# Fitting a minibinder to an HxlR-family regulator

How does a small helical protein hold a surface where alanine, valine and leucine lie beside charged arginine and glutamate? It must cover the nonpolar patches without stranding polar groups away from water. That is the problem posed by this HxlR-family transcriptional regulator from Actinomycetes.

Target sequence: MNKDGCEVFVSDCHVRAAVELINHTWDPVVVSALRMGPTRRSVLLGRISGASDKVLTESLRRLTSHGLVTRASSESRRDTALYELTALGASFASGPLAHLAEWAAEHQVELSSRQPPAGGGRTSEPA

Starting binder, 84 residues: DDELENMIKILRKQIKELKKMKSPKAKRILRLMRKLLRKMQKLYERRKRGDDDDDDDELRRIIKEFALAQIIFFNFMYDVAAQN

Backbone model:
Amino acid sequence: MNKDGCEVFVSDCHVRAAVELINHTWDPVVVSALRMGPTRRSVLLGRISGASDKVLTESLRRLTSHGLVTRASSESRRDTALYELTALGASFASGPLAHLAEWAAEHQVELSSRQPPAGGGRTSEPA
Amino acid sequence: DDELENMIKILRKQIKELKKMKSPKAKRILRLMRKLLRKMQKLYERRKRGDDDDDDDELRRIIKEFALAQIIFFNFMYDVAAQN
Repeated sequence: MNKDGCEVFVSDCHVRAAVELINHTWDPVVVSALRMGPTRRSVLLGRISGASDKVLTESLRRLTSHGLVTRASSESRRDTALYELTALGASFASGPLAHLAEWAAEHQVELSSRQPPAGGGRTSEPA
Repeated sequence: DDELENMIKILRKQIKELKKMKSPKAKRILRLMRKLLRKMQKLYERRKRGDDDDDDDELRRIIKEFALAQIIFFNFMYDVAAQN
């Protein structure tokens, strides 16, 4: 399994998990959606409808394996399961994700209308 | 295309919620979501007609924009619910 290297170096696994969280399109969305409390899988799927059922399943698996999300109920059926943030997941959501959301919302117009810098932002060739 | 249609439905619902709010932050997020909605509606119509030039690349980019918009929306709604 590709996770074998993480078993031995716990702090490295946590750093990698944080990076991987922001690299997967839907993982931070799932974390953000769970901030309001335990949520049924079917409700999550409806909130992130750009993701297929398979993509949500993979996202929940990754988030659970990294200790950010846990199943909140004893029910074993996938379609009735409640998911919630762990303390670590809530910390990530209220810290770095919240800060990213605030910054992005504040600068969205600037970000979406920017052109790539041309050698330091001048309109002419640097030469 | 069912995913794109569902994302459009979600944005429309979220826009309705934001319209009820008067804060400056709600208005900024509302502008962001309306711009995204227009992009998504244009892409949806092109895909419905079967135009498939660079639509997959644009869909991928729009999905990422949608995901960011969801993070922004959920964070805002959490802040509102936690209200001082």

All structures and binding outcomes here are computed predictions, not measurements. Each variant is built on and compared with the template, the best design so far. Residues belong to the binder unless marked as the target's.

## Helix 3 and the central surface

Is binding preserved in the A67G/I71M variant? Prediction: no, it is reduced, and the template stays. Methionine 71 leaves target P28 and V29 for target L97, L100 and A101. Glycine 67 grazes the same residues as alanine but may destabilize the helix, so either replacement could be responsible.

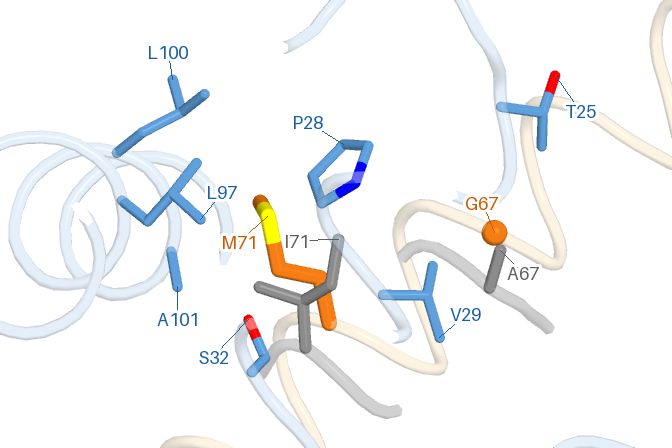
A67G/I71M near target P28, V29 and L97, with old side chains gray, new ones orange and target residues blue. Here and below, any dashes link polar atoms that lie close in one sampled model; the text follows the consensus of the predictions, so the two can differ.

Would the I63M/F74S variant lose grip on the target? Prediction: yes, its grip loosens. Position 63 still meets target W26. F74 covers target S32, A33 and R47, whereas serine keeps S32, hydrogen-bonds to R47 and gives up A33. That bond probably cannot repay the loss of a ring.

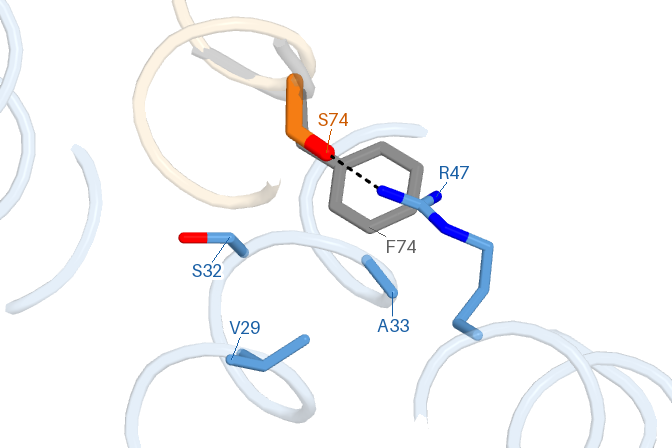
F74S beside target S32, A33 and R47.

Does K25R/L68F/I71L leave the target bound more firmly? Prediction: no, less firmly. Position 25, in helix 2, loses its salt bridge to target E102, and leucine 71 keeps target P28 but loses V29. Position 68 stays against target A104. Either loss could matter.

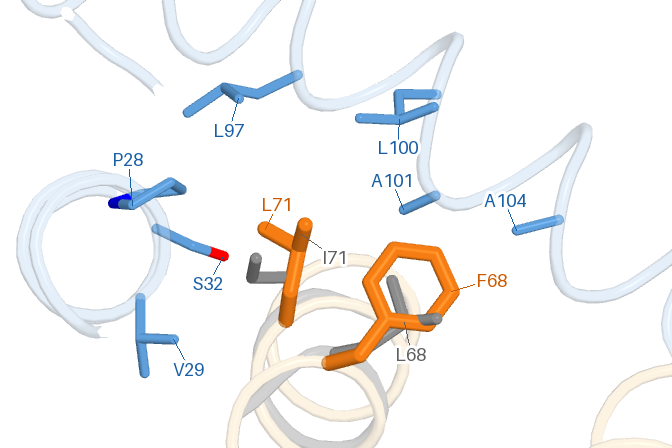
L68F/I71L near target P28, V29 and A104.

Would K64T/F74Y help or hurt the interaction? Prediction: hurt. Threonine gives up only a glancing touch on target T25, and tyrosine meets the same three residues as phenylalanine. The contacts do not explain the decline, though the added hydroxyl may be awkward to accommodate.

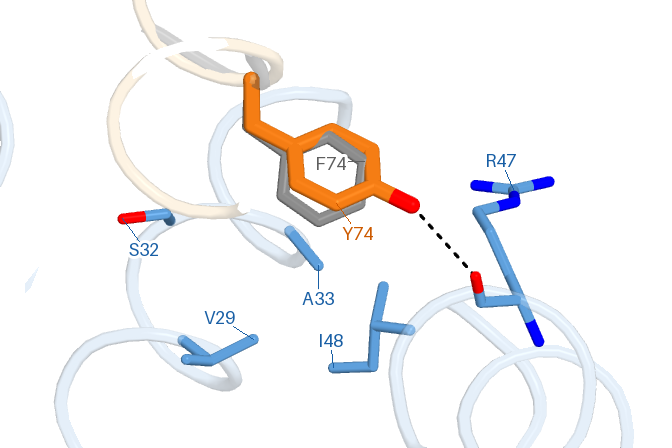
F74Y beside target S32, A33 and R47.

Would one anticipate weaker binding from I10V/I72V/N75A? Prediction: yes, much weaker. All three side chains shrink. Position 10, in helix 1, loses target R47 and only brushes S49, while position 72 loses target A104. Alanine 75 forfeits asparagine's hydrogen bond to target R35 and its packing against A98 and A101. The losses plausibly add up.

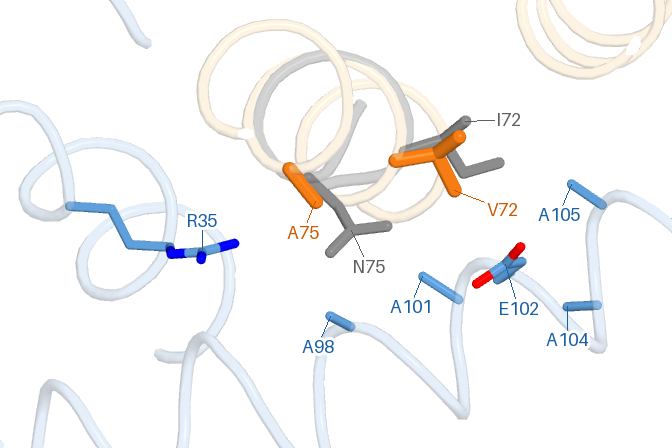
I72V/N75A near target R35, A98, A101 and A104.

Does binding survive in K64Q/N75R? Prediction: no, it is greatly reduced, and the binder has no reliable placement from which to read contacts. Since K64 hardly reaches the target, suspicion falls on position 75, where a long cation replaces a compact partner for the positively charged target R35.

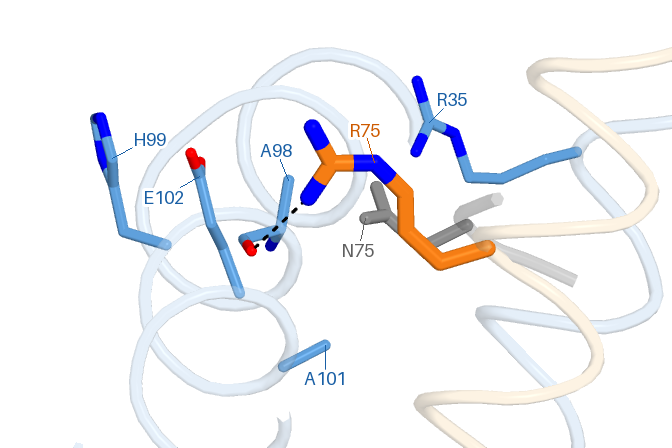
N75R near target R35, A98 and A101.

## Helices 1 and 3, from loop to core

If E3Q/L68M were made, would it lose grip? Prediction: no, its grip tightens, and this variant becomes the template. Glutamine 3 keeps its packing against target G50 and adds a hydrogen bond to that residue's backbone. Flexible methionine 68 shifts from target A104 to L100, a larger nonpolar partner. Either change could supply the gain.

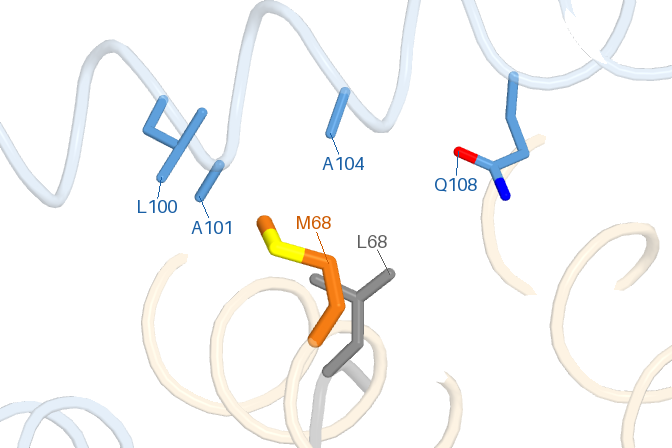
L68M near target L100 and A104.

Is the target held more firmly with R47I/I71V? Prediction: no, about as firmly, so the template stays. Binder position 47, in helix 2, has no lasting contact before or after. Valine 71 retains all of isoleucine's partners in this template, target P28, V29 and L97, suggesting that the extra carbon is dispensable.

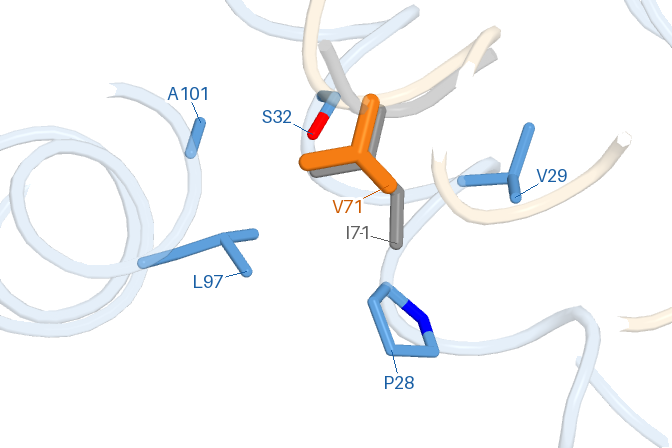
I71V beside target P28, V29 and L97.

Would I72M/F74I/N75L help or hurt? Prediction: hurt, severely, leaving no dependable bound arrangement. The template's I72 covers target A101, A104 and A105, its F74 covers target S32, A33 and I48, and its N75 hydrogen-bonds to target R35 and E102. Leucine cannot make those bonds, but three neighboring changes prevent assigning blame.

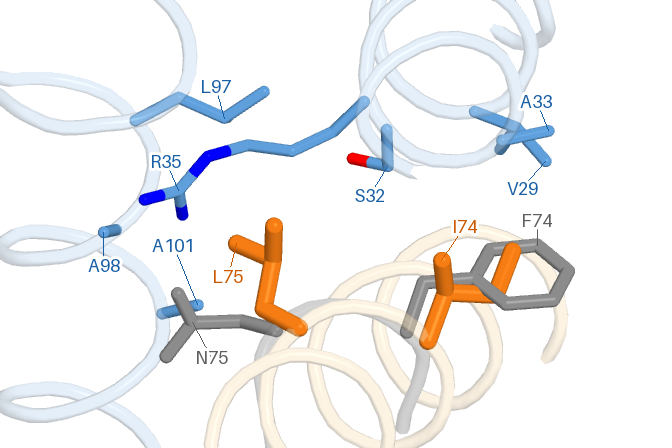
F74I/N75L near target S32, A33, R35 and A101.

Should we expect N6D/I10M/D79N to bind less well? Prediction: no, better binding is expected, and it becomes the template. In helix 1, position 6 eases away from target S49, while methionine 10 maintains contact with it. Asparagine 79 removes a negative charge near target E102. Relief of repulsion is a plausible explanation, though no variant isolates it.

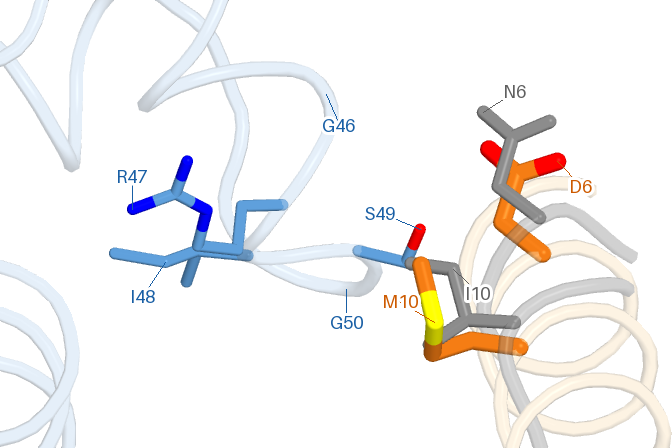
N6D/I10M beside target S49 and G50.

## Helix 2 and its neighbors on helix 3

Is binding preserved in L32M/E65Q/I71V? Prediction: yes, essentially preserved, and the template is unchanged. Methionine 32 lies against target Q108 as leucine does, and position 65 makes no stable contact either way. Valine 71 again keeps target P28, V29 and L97.

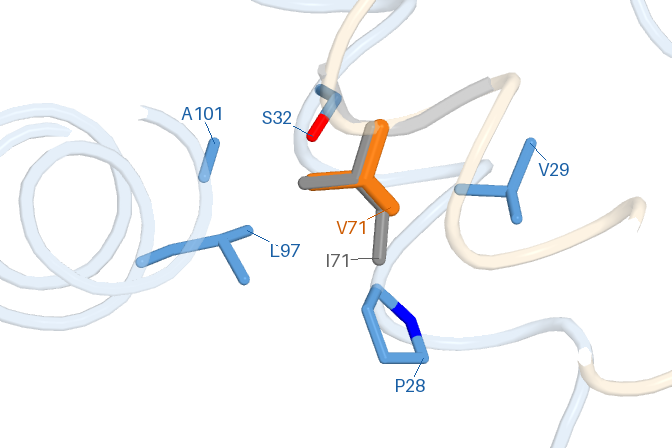
I71V against target P28, V29 and L97.

Would R31I/I71L loosen the binder's hold? Prediction: yes, it loosens. Position 31 merely trades a brush with target V109 for one with Q108. Leucine 71 loses target V29, as it does in the earlier leucine variant. Isoleucine and valine both branch at the beta carbon, which may be what keeps them against V29.

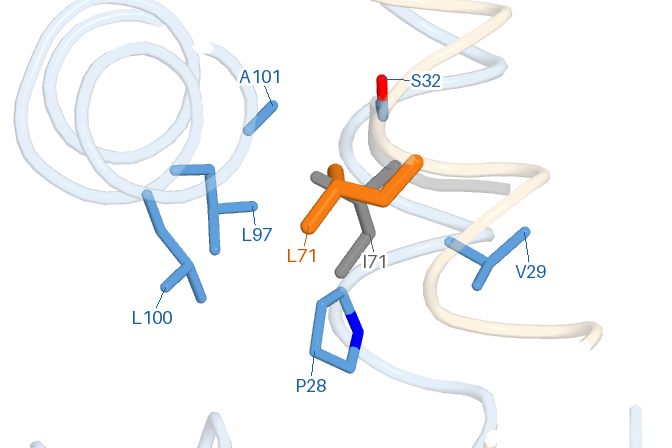
I71L near target P28, V29 and L97.

Does L32M/D56E give a firmer hold than the template? Prediction: no, about the same, and it is not carried forward. Position 32 again keeps target Q108, suggesting that either nonpolar chain serves. Neither acidic residue at 56, in helix 3, engages the target consistently.

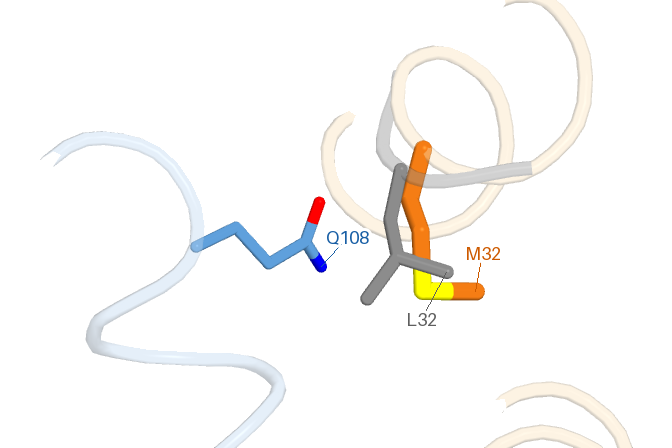
L32M beside target Q108.

Would Q3L/R28M help or hurt? Prediction: hurt. Leucine 3 still rests on target G50 but cannot hydrogen-bond to its backbone. Methionine 28 lies against target A105 and E106, where the template's arginine forms a salt bridge with E106. Both replacements sacrifice a polar interaction, and nonpolar contact apparently does not compensate.

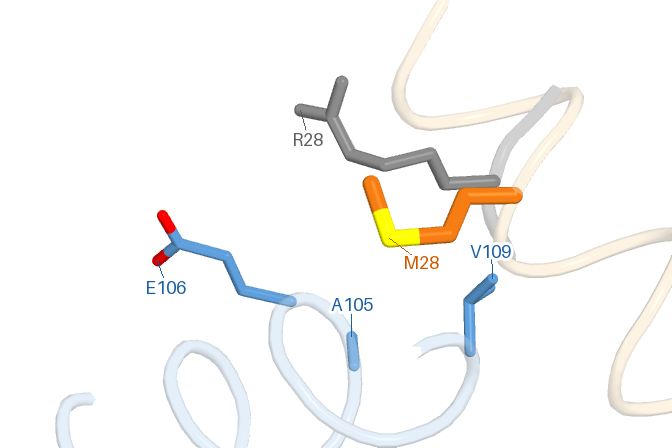
R28M near target A105, E106 and V109.

Would one anticipate weaker binding from K25A/E45R/I63T? Prediction: no, comparable binding, with the template retained. Positions 25 and 45 make no persistent contact before or after, since K25's early salt bridge is already absent. Threonine 63 still meets target W26, so a smaller, more polar side chain seems acceptable there.

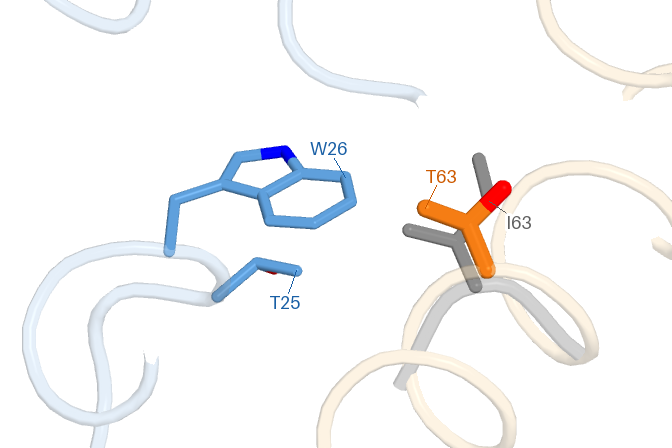
I63T beside target T25 and W26.

Is binding maintained in F66E/I72V/F74Q? Prediction: no, it falls sharply. Glutamate 66 all but loses target W26, valine 72 exchanges target A104 for A105, and glutamine 74 keeps target S32 and A33 but loses R47. Replacing two aromatic rings with polar chains probably strips away too much nonpolar cover.

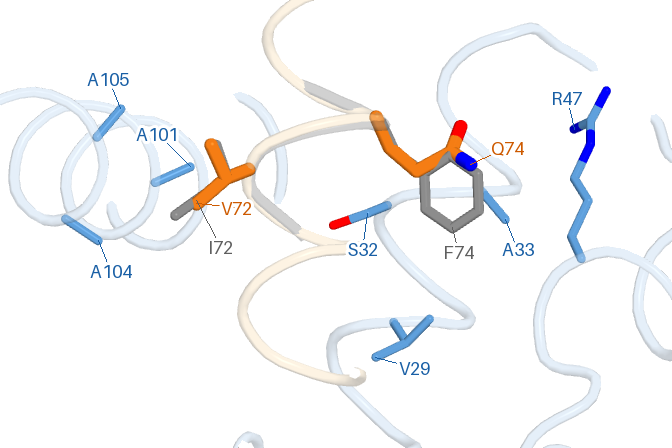
I72V/F74Q near target S32, A33, R47 and A104.

## What the target asks of a binder

The best design carries E3Q/N6D/I10M/L68M/D79N. It is predicted to bind far better than the starting binder, with a confidently modelled interface.

Final sequence: DDQLEDMIKMLRKQIKELKKMKSPKAKRILRLMRKLLRKMQKLYERRKRGDDDDDDDELRRIIKEFAMAQIIFFNFMYNVAAQN

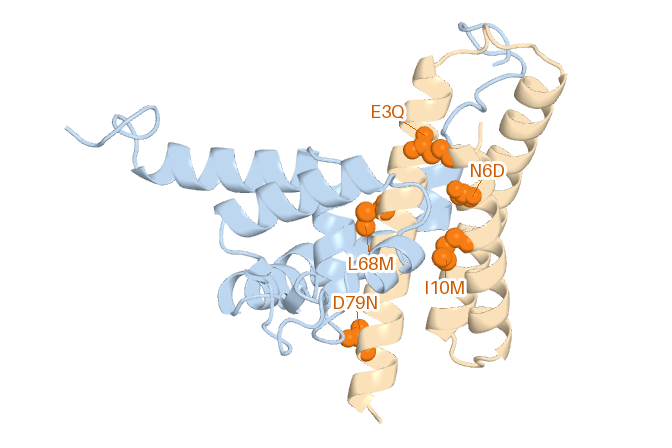
The final complex, with the target pale blue, the binder pale orange and side chains that differ from the start as orange spheres.

The predictions favor a largely nonpolar face on helix 3. F66 and I63 meet target W26, M68 covers target L100 and A101, I72 covers target A101 and A104, and Y78 lies against target R35 and M36. Position 71 suits isoleucine or valine, reaching target P28, V29 and L97. Position 74 suits phenylalanine, against target S32, A33 and R47. Amid this packing, compact N75 hydrogen-bonds to target R35, and every variant replacing it is predicted to bind far worse.

At the edges, the predictions favor matched polar groups: Q3 at the backbone of target G50, R28 opposite target E106, K35 bonding to target S112, and a neutral residue at 79 near target E102. M7 and M10 rest on the target's S49–G50 loop, while positions 32 and 63 tolerate some variation.

Because replacements always come in groups, the warnings are inferences. The predictions argue against leucine or methionine at 71, against changing F66, I72, F74 or N75, and against trading paired polar groups for nonpolar ones.